# A nanobody interface with a CdiI immunity protein

The target was a CdiI immunity protein domain-containing protein from Pseudomonadota, and the sequence may represent one domain of it. Its site spanned helices and loops, mixing acidic side chains with aromatic and aliphatic ones.

Target sequence: MTSIERICRDLGLPCGDEFTQDWTYELPEEFRTEEYLNKYILTYSNDNYSESERDLLMQLILDVTNDCLSMGMDTNNEVIVKALDLLSNNHQKHFQLIEYWALDGEPLEDCFALTYKAREIKNKY

Starting nanobody (VHH): QLQLVESGGGLVQAGGSMRLSCAASRNIEKQWVGWHRQAPGKQRELVAKILQAKKIYADSVKGRFTISRDNTKNTVYLQMNSLKVEDTAVYYCAAEAMLGNVLYWGQGTQVTVSS

Folding the sequences together gives this model.
Amino acid sequence: MTSIERICRDLGLPCGDEFTQDWTYELPEEFRTEEYLNKYILTYSNDNYSESERDLLMQLILDVTNDCLSMGMDTNNEVIVKALDLLSNNHQKHFQLIEYWALDGEPLEDCFALTYKAREIKNKY
Amino acid sequence: QLQLVESGGGLVQAGGSMRLSCAASRNIEKQWVGWHRQAPGKQRELVAKILQAKKIYADSVKGRFTISRDNTKNTVYLQMNSLKVEDTAVYYCAAEAMLGNVLYWGQGTQVTVSS
């Protein structure tokens, strides 16, 4: 059973195949809500996953966080703050994800909704 | 699976222009998508790639080539102006996974620049 298959089973999500690293792009909108984001954060924190599995979970968490922000959710929202704190507390493990979302060198209006916060985390460490 | 289909290649005289298109089978808004080329006997090299508004070009094409995207059509374009014989190559559309590896390649389209 692949890491993606395990995560999808544990979370009740549609499974990507073992060769798909961008499976989060294909996740239906019903799984991209504040309620599900909170579920993903708890799963990252509580379950005994490998480092590679935590990377996949963080990729999911950040992708859904960005969607929530894009739809107008406040950066002070409790679940958004939890997601960003989780990234910040694990910043060394997820440096490549932070760089992806920070999109350095571009005006914020041309970047992701998450970019401002990703840059704050990157610059703090 | 993400599929990438190139179009627009062919024969053009030096100094001319050509536009390549890369149609993606799904939304590519959150992926680096771009073009690599391979001339006979040479290694495949990056030409240009785009993520949101951020564009990266090889030094050899800066000022002559422009990459752009249309997210409503899931399509990336390469406008090639002031073409030179050394631009002759097979041009491949490529999309990168979020974690930095190039994972998806198109079939390639031949661009031939005659003097």

Numbering runs sequentially along each chain and follows no antibody scheme. All structures and effects on binding came from a computer model, with nothing measured. Each design was made from, and compared with, the best one so far, called the incumbent.

## CDR3 and the target's Gln21–Asp22 loop

The first design combined Asn101→Glu and Leu103→Tyr in the binder's CDR3. The asparagine had no stable contact, and the leucine lay against target Gln21. The pair ranked higher and became the incumbent. Tyr103 reached both Gln21 and Asp22, while Glu101 found no steady partner. Binder Leu2 gained a backbone hydrogen bond with Asp22, and binder Met98 met target Tyr25. The broader ring may have helped, but neither substitution was tested alone.

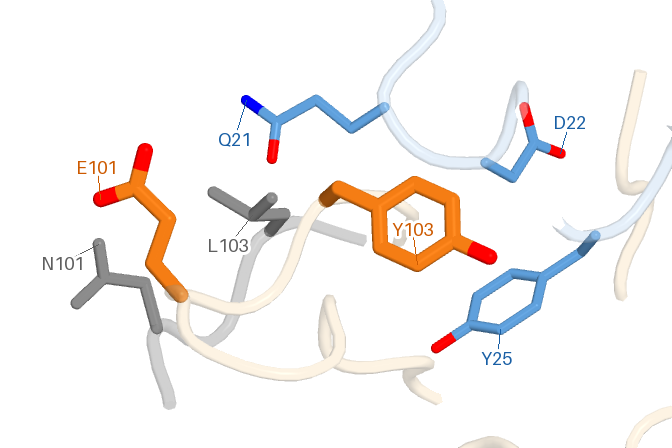
Leu103→Tyr and Asn101→Glu with target Gln21, Asp22 and Tyr25, showing old side chains in gray, new ones in orange and target residues in blue. In every panel, a dashed line is a polar contact in that particular model; the description keeps to bonds found in a majority of the models.

## CDR2 and the target's Leu103–Phe112 stretch

Lys54→Arg changed a CDR2 residue that touched target Leu103 and Glu106 and hydrogen-bonded to the Asp104 backbone. This design was predicted to bind far worse, and the model could not place it reliably. Since the charge was preserved, the bulkier guanidinium group may have fitted poorly.

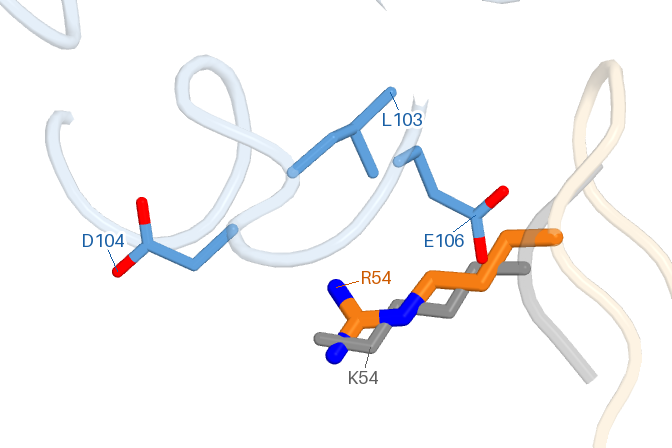
Lys54→Arg beside target Leu103, Asp104 and Glu106.

Gln52→Leu replaced a polar side chain resting on target Leu103 and Phe112. The modelled interface improved, and the substitution was kept. Leu52 held both contacts and added target Cys111, although binder Arg26 lost its packing against target Glu26. Leucine probably suited this nonpolar patch better than an amide, which is costly to shield from water.

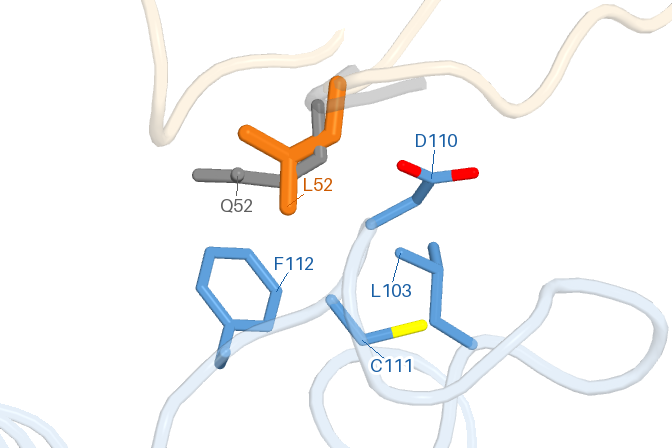
Gln52→Leu among target Leu103, Asp110, Cys111 and Phe112.

Lys54→Tyr came with Leu99→Thr in CDR3. The lysine had bonded to the target's Asp104 backbone, and the leucine had touched target Leu97. The design ranked far lower, with no dependable pose. Losing the amine, shrinking a hydrophobic contact, or both could have been responsible.

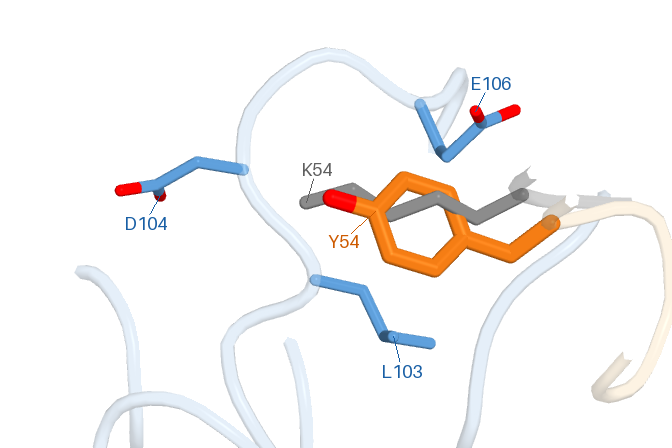
Lys54→Tyr with target Leu103, Asp104 and Glu106.

## The surface around target Tyr25, Tyr100 and Phe112

Ile28→Val altered a CDR1 residue with no lasting contact, while Ala97→Asp altered a CDR3 residue lying against target Gln21. Together they outperformed the incumbent in silico and were carried forward. Asp97 only grazed target Tyr25, and Val28 still had no steady partner. Binder Trp32 gained contact with target Tyr100. Binder Lys30 met target Phe112, giving up its contacts with Tyr25 and its proximity to the target's like-charged Arg32. The benefit may have come indirectly through this CDR1 rearrangement, from either substitution or both.

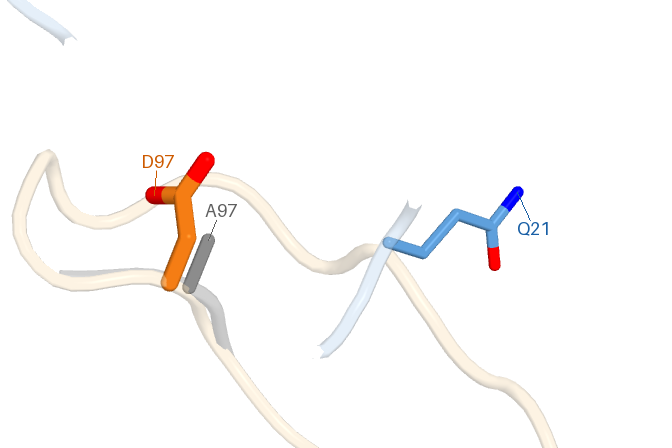
Ala97→Asp near target Gln21.

Lys30→Ile changed the CDR1 residue that now touched target Phe112 and made a backbone hydrogen bond with Tyr100. By the model, this design was far less likely to bind, and its placement was uncertain. A short, β-branched side chain may have disturbed the loop, or the acidic site may have favored a positive charge.

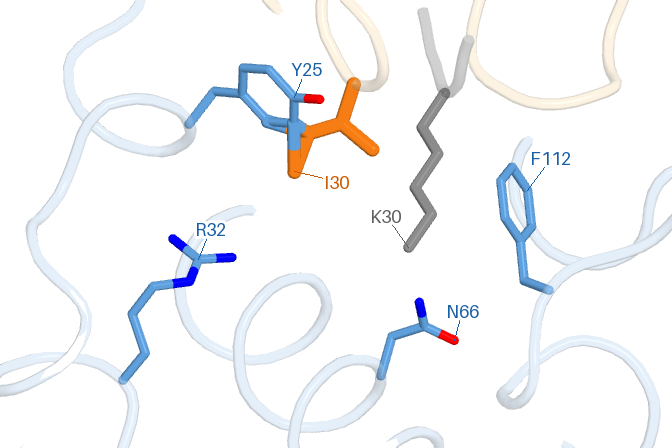
Lys30→Ile with target Tyr25, Arg32, Asn66 and Phe112.

Gln31→Leu and Leu52→Phe changed residues touching target Tyr25 and the Leu103, Cys111 and Phe112 patch, respectively. The modelled interface deteriorated sharply. Both positions kept their partners and Phe52 added target Asp110, but binder Trp32 lost Tyr100. These contacts did not readily explain so large a drop, though the bigger ring may have displaced neighboring loops.

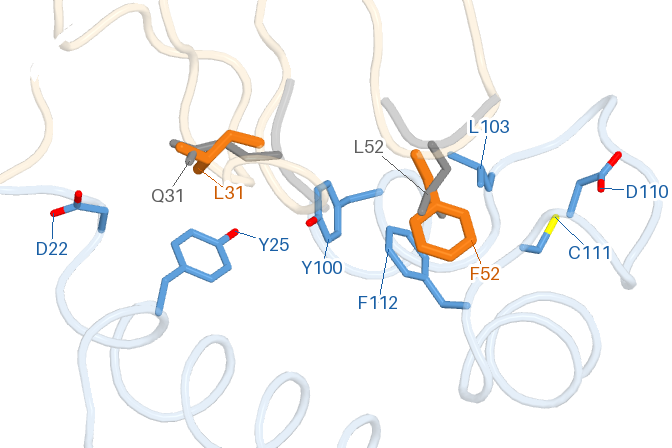
Gln31→Leu and Leu52→Phe with target residues including Tyr25, Leu103, Asp110 and Phe112.

Leu52→Ala shortened the side chain on that same patch, and Tyr103→Leu replaced the binder ring that touched target Gln21 and hydrogen-bonded to Asp22. The design ranked lower. Ala52 reached only Phe112, and the new leucine touched Gln21 and Asp22 without the hydrogen bond. Either loss could have mattered.

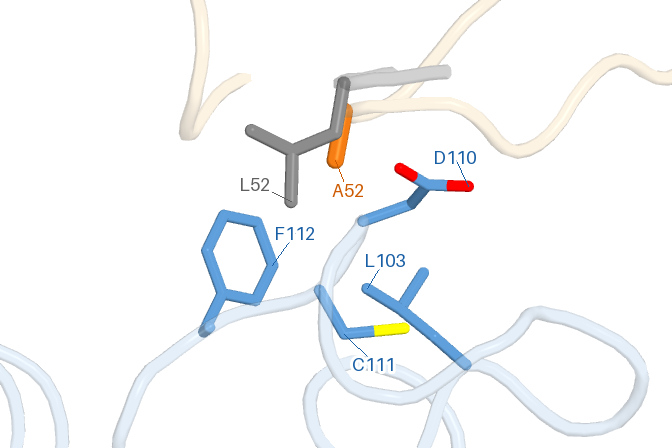
Leu52→Ala facing target Leu103, Asp110, Cys111 and Phe112.

## The target's acidic residues and helical face

Arg26→Lys in CDR1 was paired with Tyr103→Phe. The arginine had formed salt bridges with target Asp22 and Glu26 and leaned on Tyr25, while the tyrosine had bonded to Asp22. Predicted binding was worse. Lys26 merely brushed Tyr25 and Glu26, and Phe103 packed against Gln21 and Asp22 with no hydroxyl to offer. Binder Leu2 also lost its bond, suggesting a general loosening around Asp22.

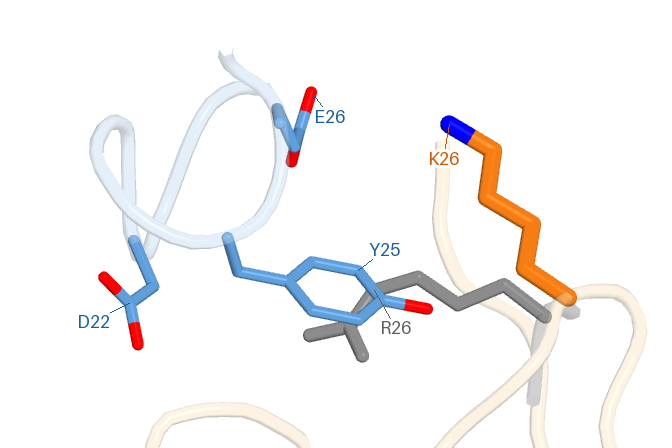
Arg26→Lys beside target Asp22, Tyr25 and Glu26.

Met98→Val changed a CDR3 residue nestled among target Tyr25, Gln59, Asp63, Tyr100 and Trp101. It underperformed in silico. Valine touched target Gln59, Leu97 and Tyr100, but was apparently too short to reach the rest. Binder Trp32 also left Tyr100.

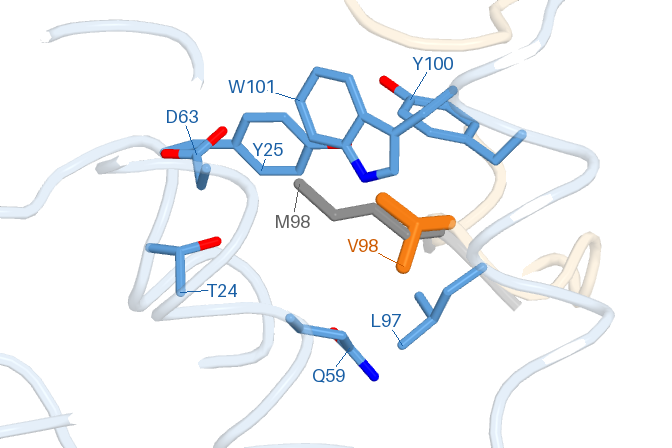
Met98→Val amid target Tyr25, Gln59, Asp63, Leu97, Tyr100 and Trp101.

Arg26→His, on its own, replaced the residue bridging target Asp22 and Glu26. The model judged this design less likely to bind. Histidine made only glancing contact with Glu26, and binder Tyr103 lost its hydrogen bond to Asp22. A shorter, mostly neutral side chain probably could not engage both carboxylates.

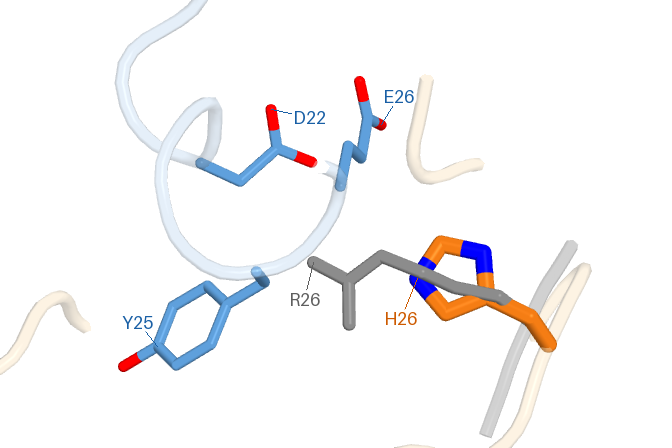
Arg26→His with target Asp22, Tyr25 and Glu26.

Lys54→Asp reversed the charge of the residue contacting target Leu103, Asp104 and Glu106. It ranked below the incumbent. Asp54 lay against Glu106, where repulsion was likely, and the bond to Asp104 disappeared. Binder Leu52 also lost target Leu103. The penalty was smaller than with arginine, suggesting that size mattered here as well as charge.

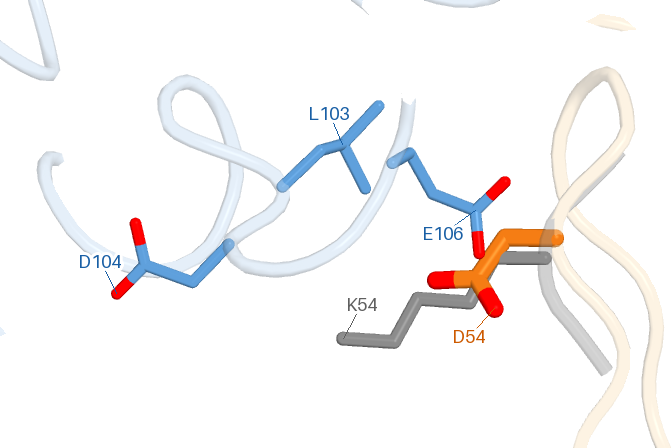
Lys54→Asp next to target Leu103, Asp104 and Glu106.

Arg26→Thr and Tyr103→Met replaced two side chains that bonded to target Asp22. The modelled interface deteriorated. Thr26 had no persistent contact, Met103 only skimmed target Thr20, and binder Leu2 lost its backbone bond. Binder Lys30 gained salt bridges to target Asp63 and Asp67, which apparently did not compensate for the losses around Asp22.

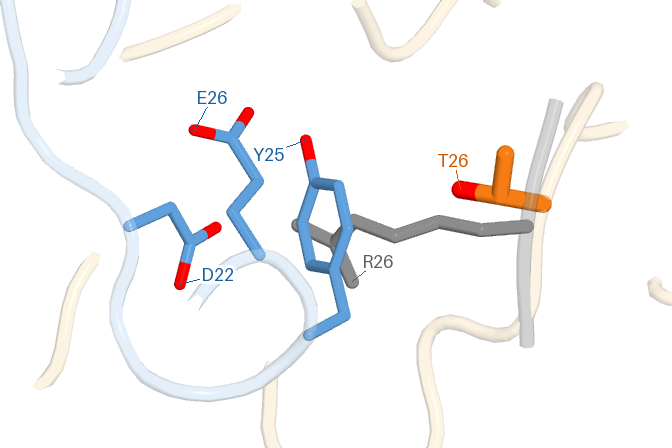
Arg26→Thr near target Asp22, Tyr25 and Glu26.

Met98→Leu placed a side chain of similar size where methionine had contacted the target's helices, including Tyr25, Tyr100 and Trp101. This design was predicted to bind worse. Leu98 touched only target Leu97 and Tyr100. Binder Leu99 gained target Gln96, while binder Trp32 lost Tyr100. As with valine, a branched side chain seemed unable to match methionine's flexible reach.

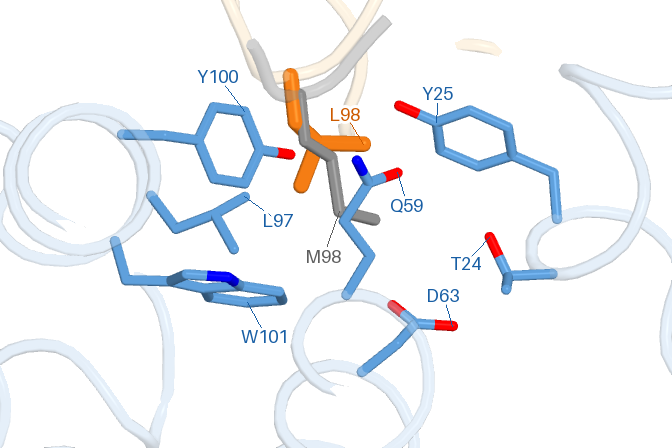
Met98→Leu among target Tyr25, Gln59, Leu97, Tyr100 and Trp101.

## Contacts across the CDRs

Ala53→Asp in CDR2 accompanied Glu96→Arg in CDR3. The alanine had rested on target Asp110, and the glutamate had scarcely reached target Tyr25. The pair ranked far lower and yielded no trustworthy pose. A carboxylate beside Asp110 could have been repelled, but the arginine's effect could not be separated out.

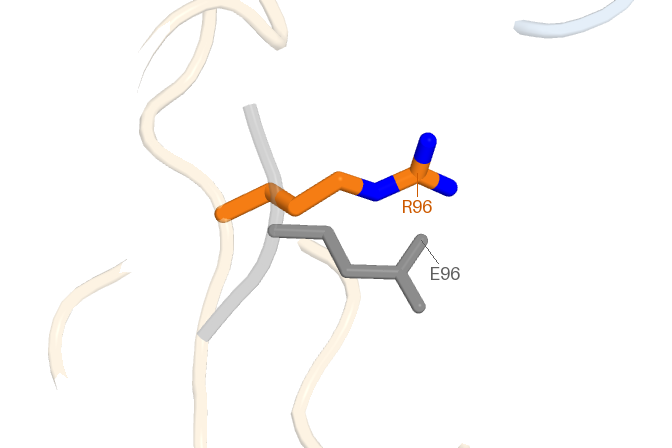
Glu96→Arg laid onto the incumbent's pose, with no target residue close enough to draw.

Leu52→Ala was combined with Val102→Ile in CDR3. The leucine had covered target Leu103, Cys111 and Phe112, whereas the valine had no regular partner. The design underperformed in silico. Ala52 kept only Phe112, Ile102 made no stable contact, and binder Tyr103 lost its bond to target Asp22. Both alanine designs pointed to a cost from reduced packing, although neither isolated it.

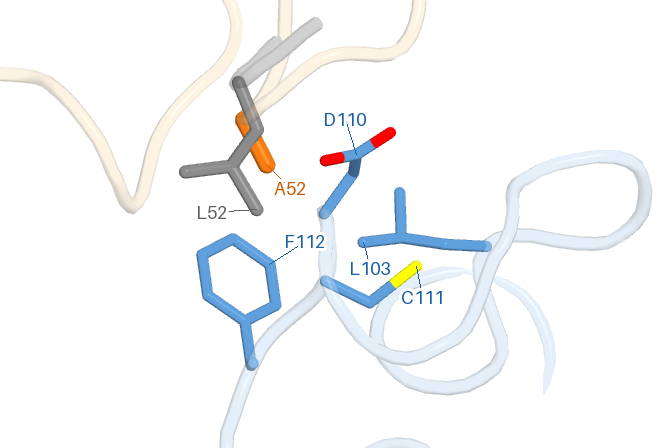
Leu52→Ala with target Leu103, Asp110, Cys111 and Phe112.

Lys30→Phe and Met98→Asn changed two residues contacting target Tyr100, with the lysine also touching Phe112 and the methionine the surrounding helices. By the model, binding became far less likely, and no reliable complex emerged. The result fitted the earlier sensitivity of both positions, and a short polar amide was probably ill suited to methionine's aromatic surroundings.

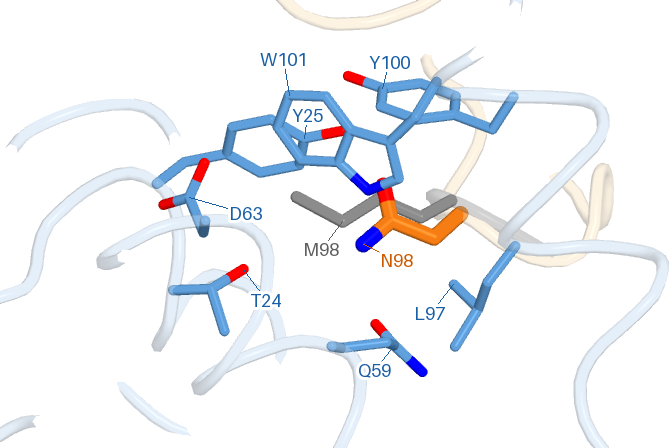
Met98→Asn laid onto the incumbent's pose, with target Tyr25, Gln59, Asp63, Tyr100 and Trp101.

Leu51→Tyr enlarged a CDR2 residue lying against target Tyr100, Leu103 and Phe112, while Met98→Leu altered the contact with the target's helices. Predicted binding was far worse, and the pose was unresolved. Because Met98→Leu alone had cost less, the tyrosine probably added to the penalty, perhaps through crowding.

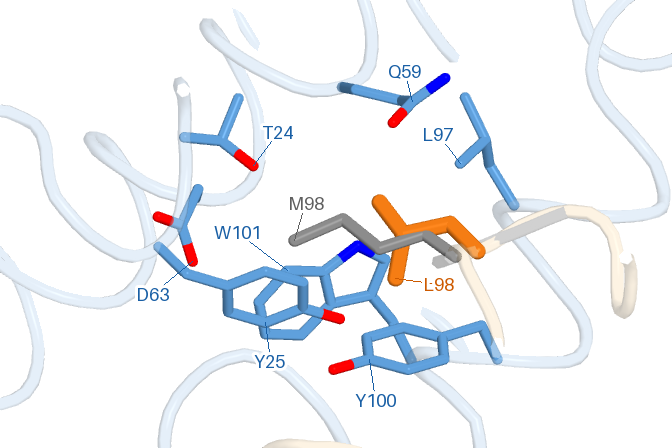
Met98→Leu laid onto the incumbent's pose, with target Tyr25, Gln59, Leu97, Tyr100 and Trp101.

## The whole interface

The best design carried Ile28→Val, Gln52→Leu, Ala97→Asp, Asn101→Glu and Leu103→Tyr. It ranked far higher than the start, and the model was confident in its interface.

Best design: QLQLVESGGGLVQAGGSMRLSCAASRNVEKQWVGWHRQAPGKQRELVAKILLAKKIYADSVKGRFTISRDNTKNTVYLQMNSLKVEDTAVYYCAAEDMLGEVYYWGQGTQVTVSS

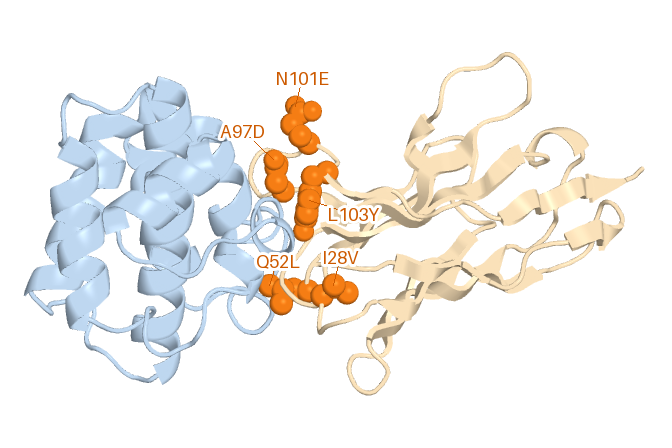
The final complex, with the target pale blue, the binder pale orange and side chains that differ from the start as orange spheres.

The predictions favored a hydrophobic center with closely fitted side chains. Long, unbranched Met98 of the binder reached among target Tyr25, Tyr100 and Trp101, with binder Trp32 and Leu99 also on the helical face. Medium-sized aliphatic residues, binder Leu51 and Leu52, covered target Leu103 and Phe112.

Around that center, the model preferred specific polar groups on the binder: Arg26 to bridge target Asp22 and Glu26, Lys54 to reach the Asp104 backbone, and Lys30 beside Tyr100 and Phe112. A hydrogen-bonding ring at binder position 103 also appeared useful, although it was only ever changed alongside another residue.

The predictions argued against branched replacements at binder position 98, shorter side chains at 26, hydrophobic ones at 30, and bulkier or acidic ones at 54. Paired substitutions gave less direct warnings against aromatic rings at 51 or 52, alanine at 52, and an acid at 53. Even on this acidic site, keeping a positive charge was not enough, and the model appeared to favor side chains whose length and shape also matched their partners.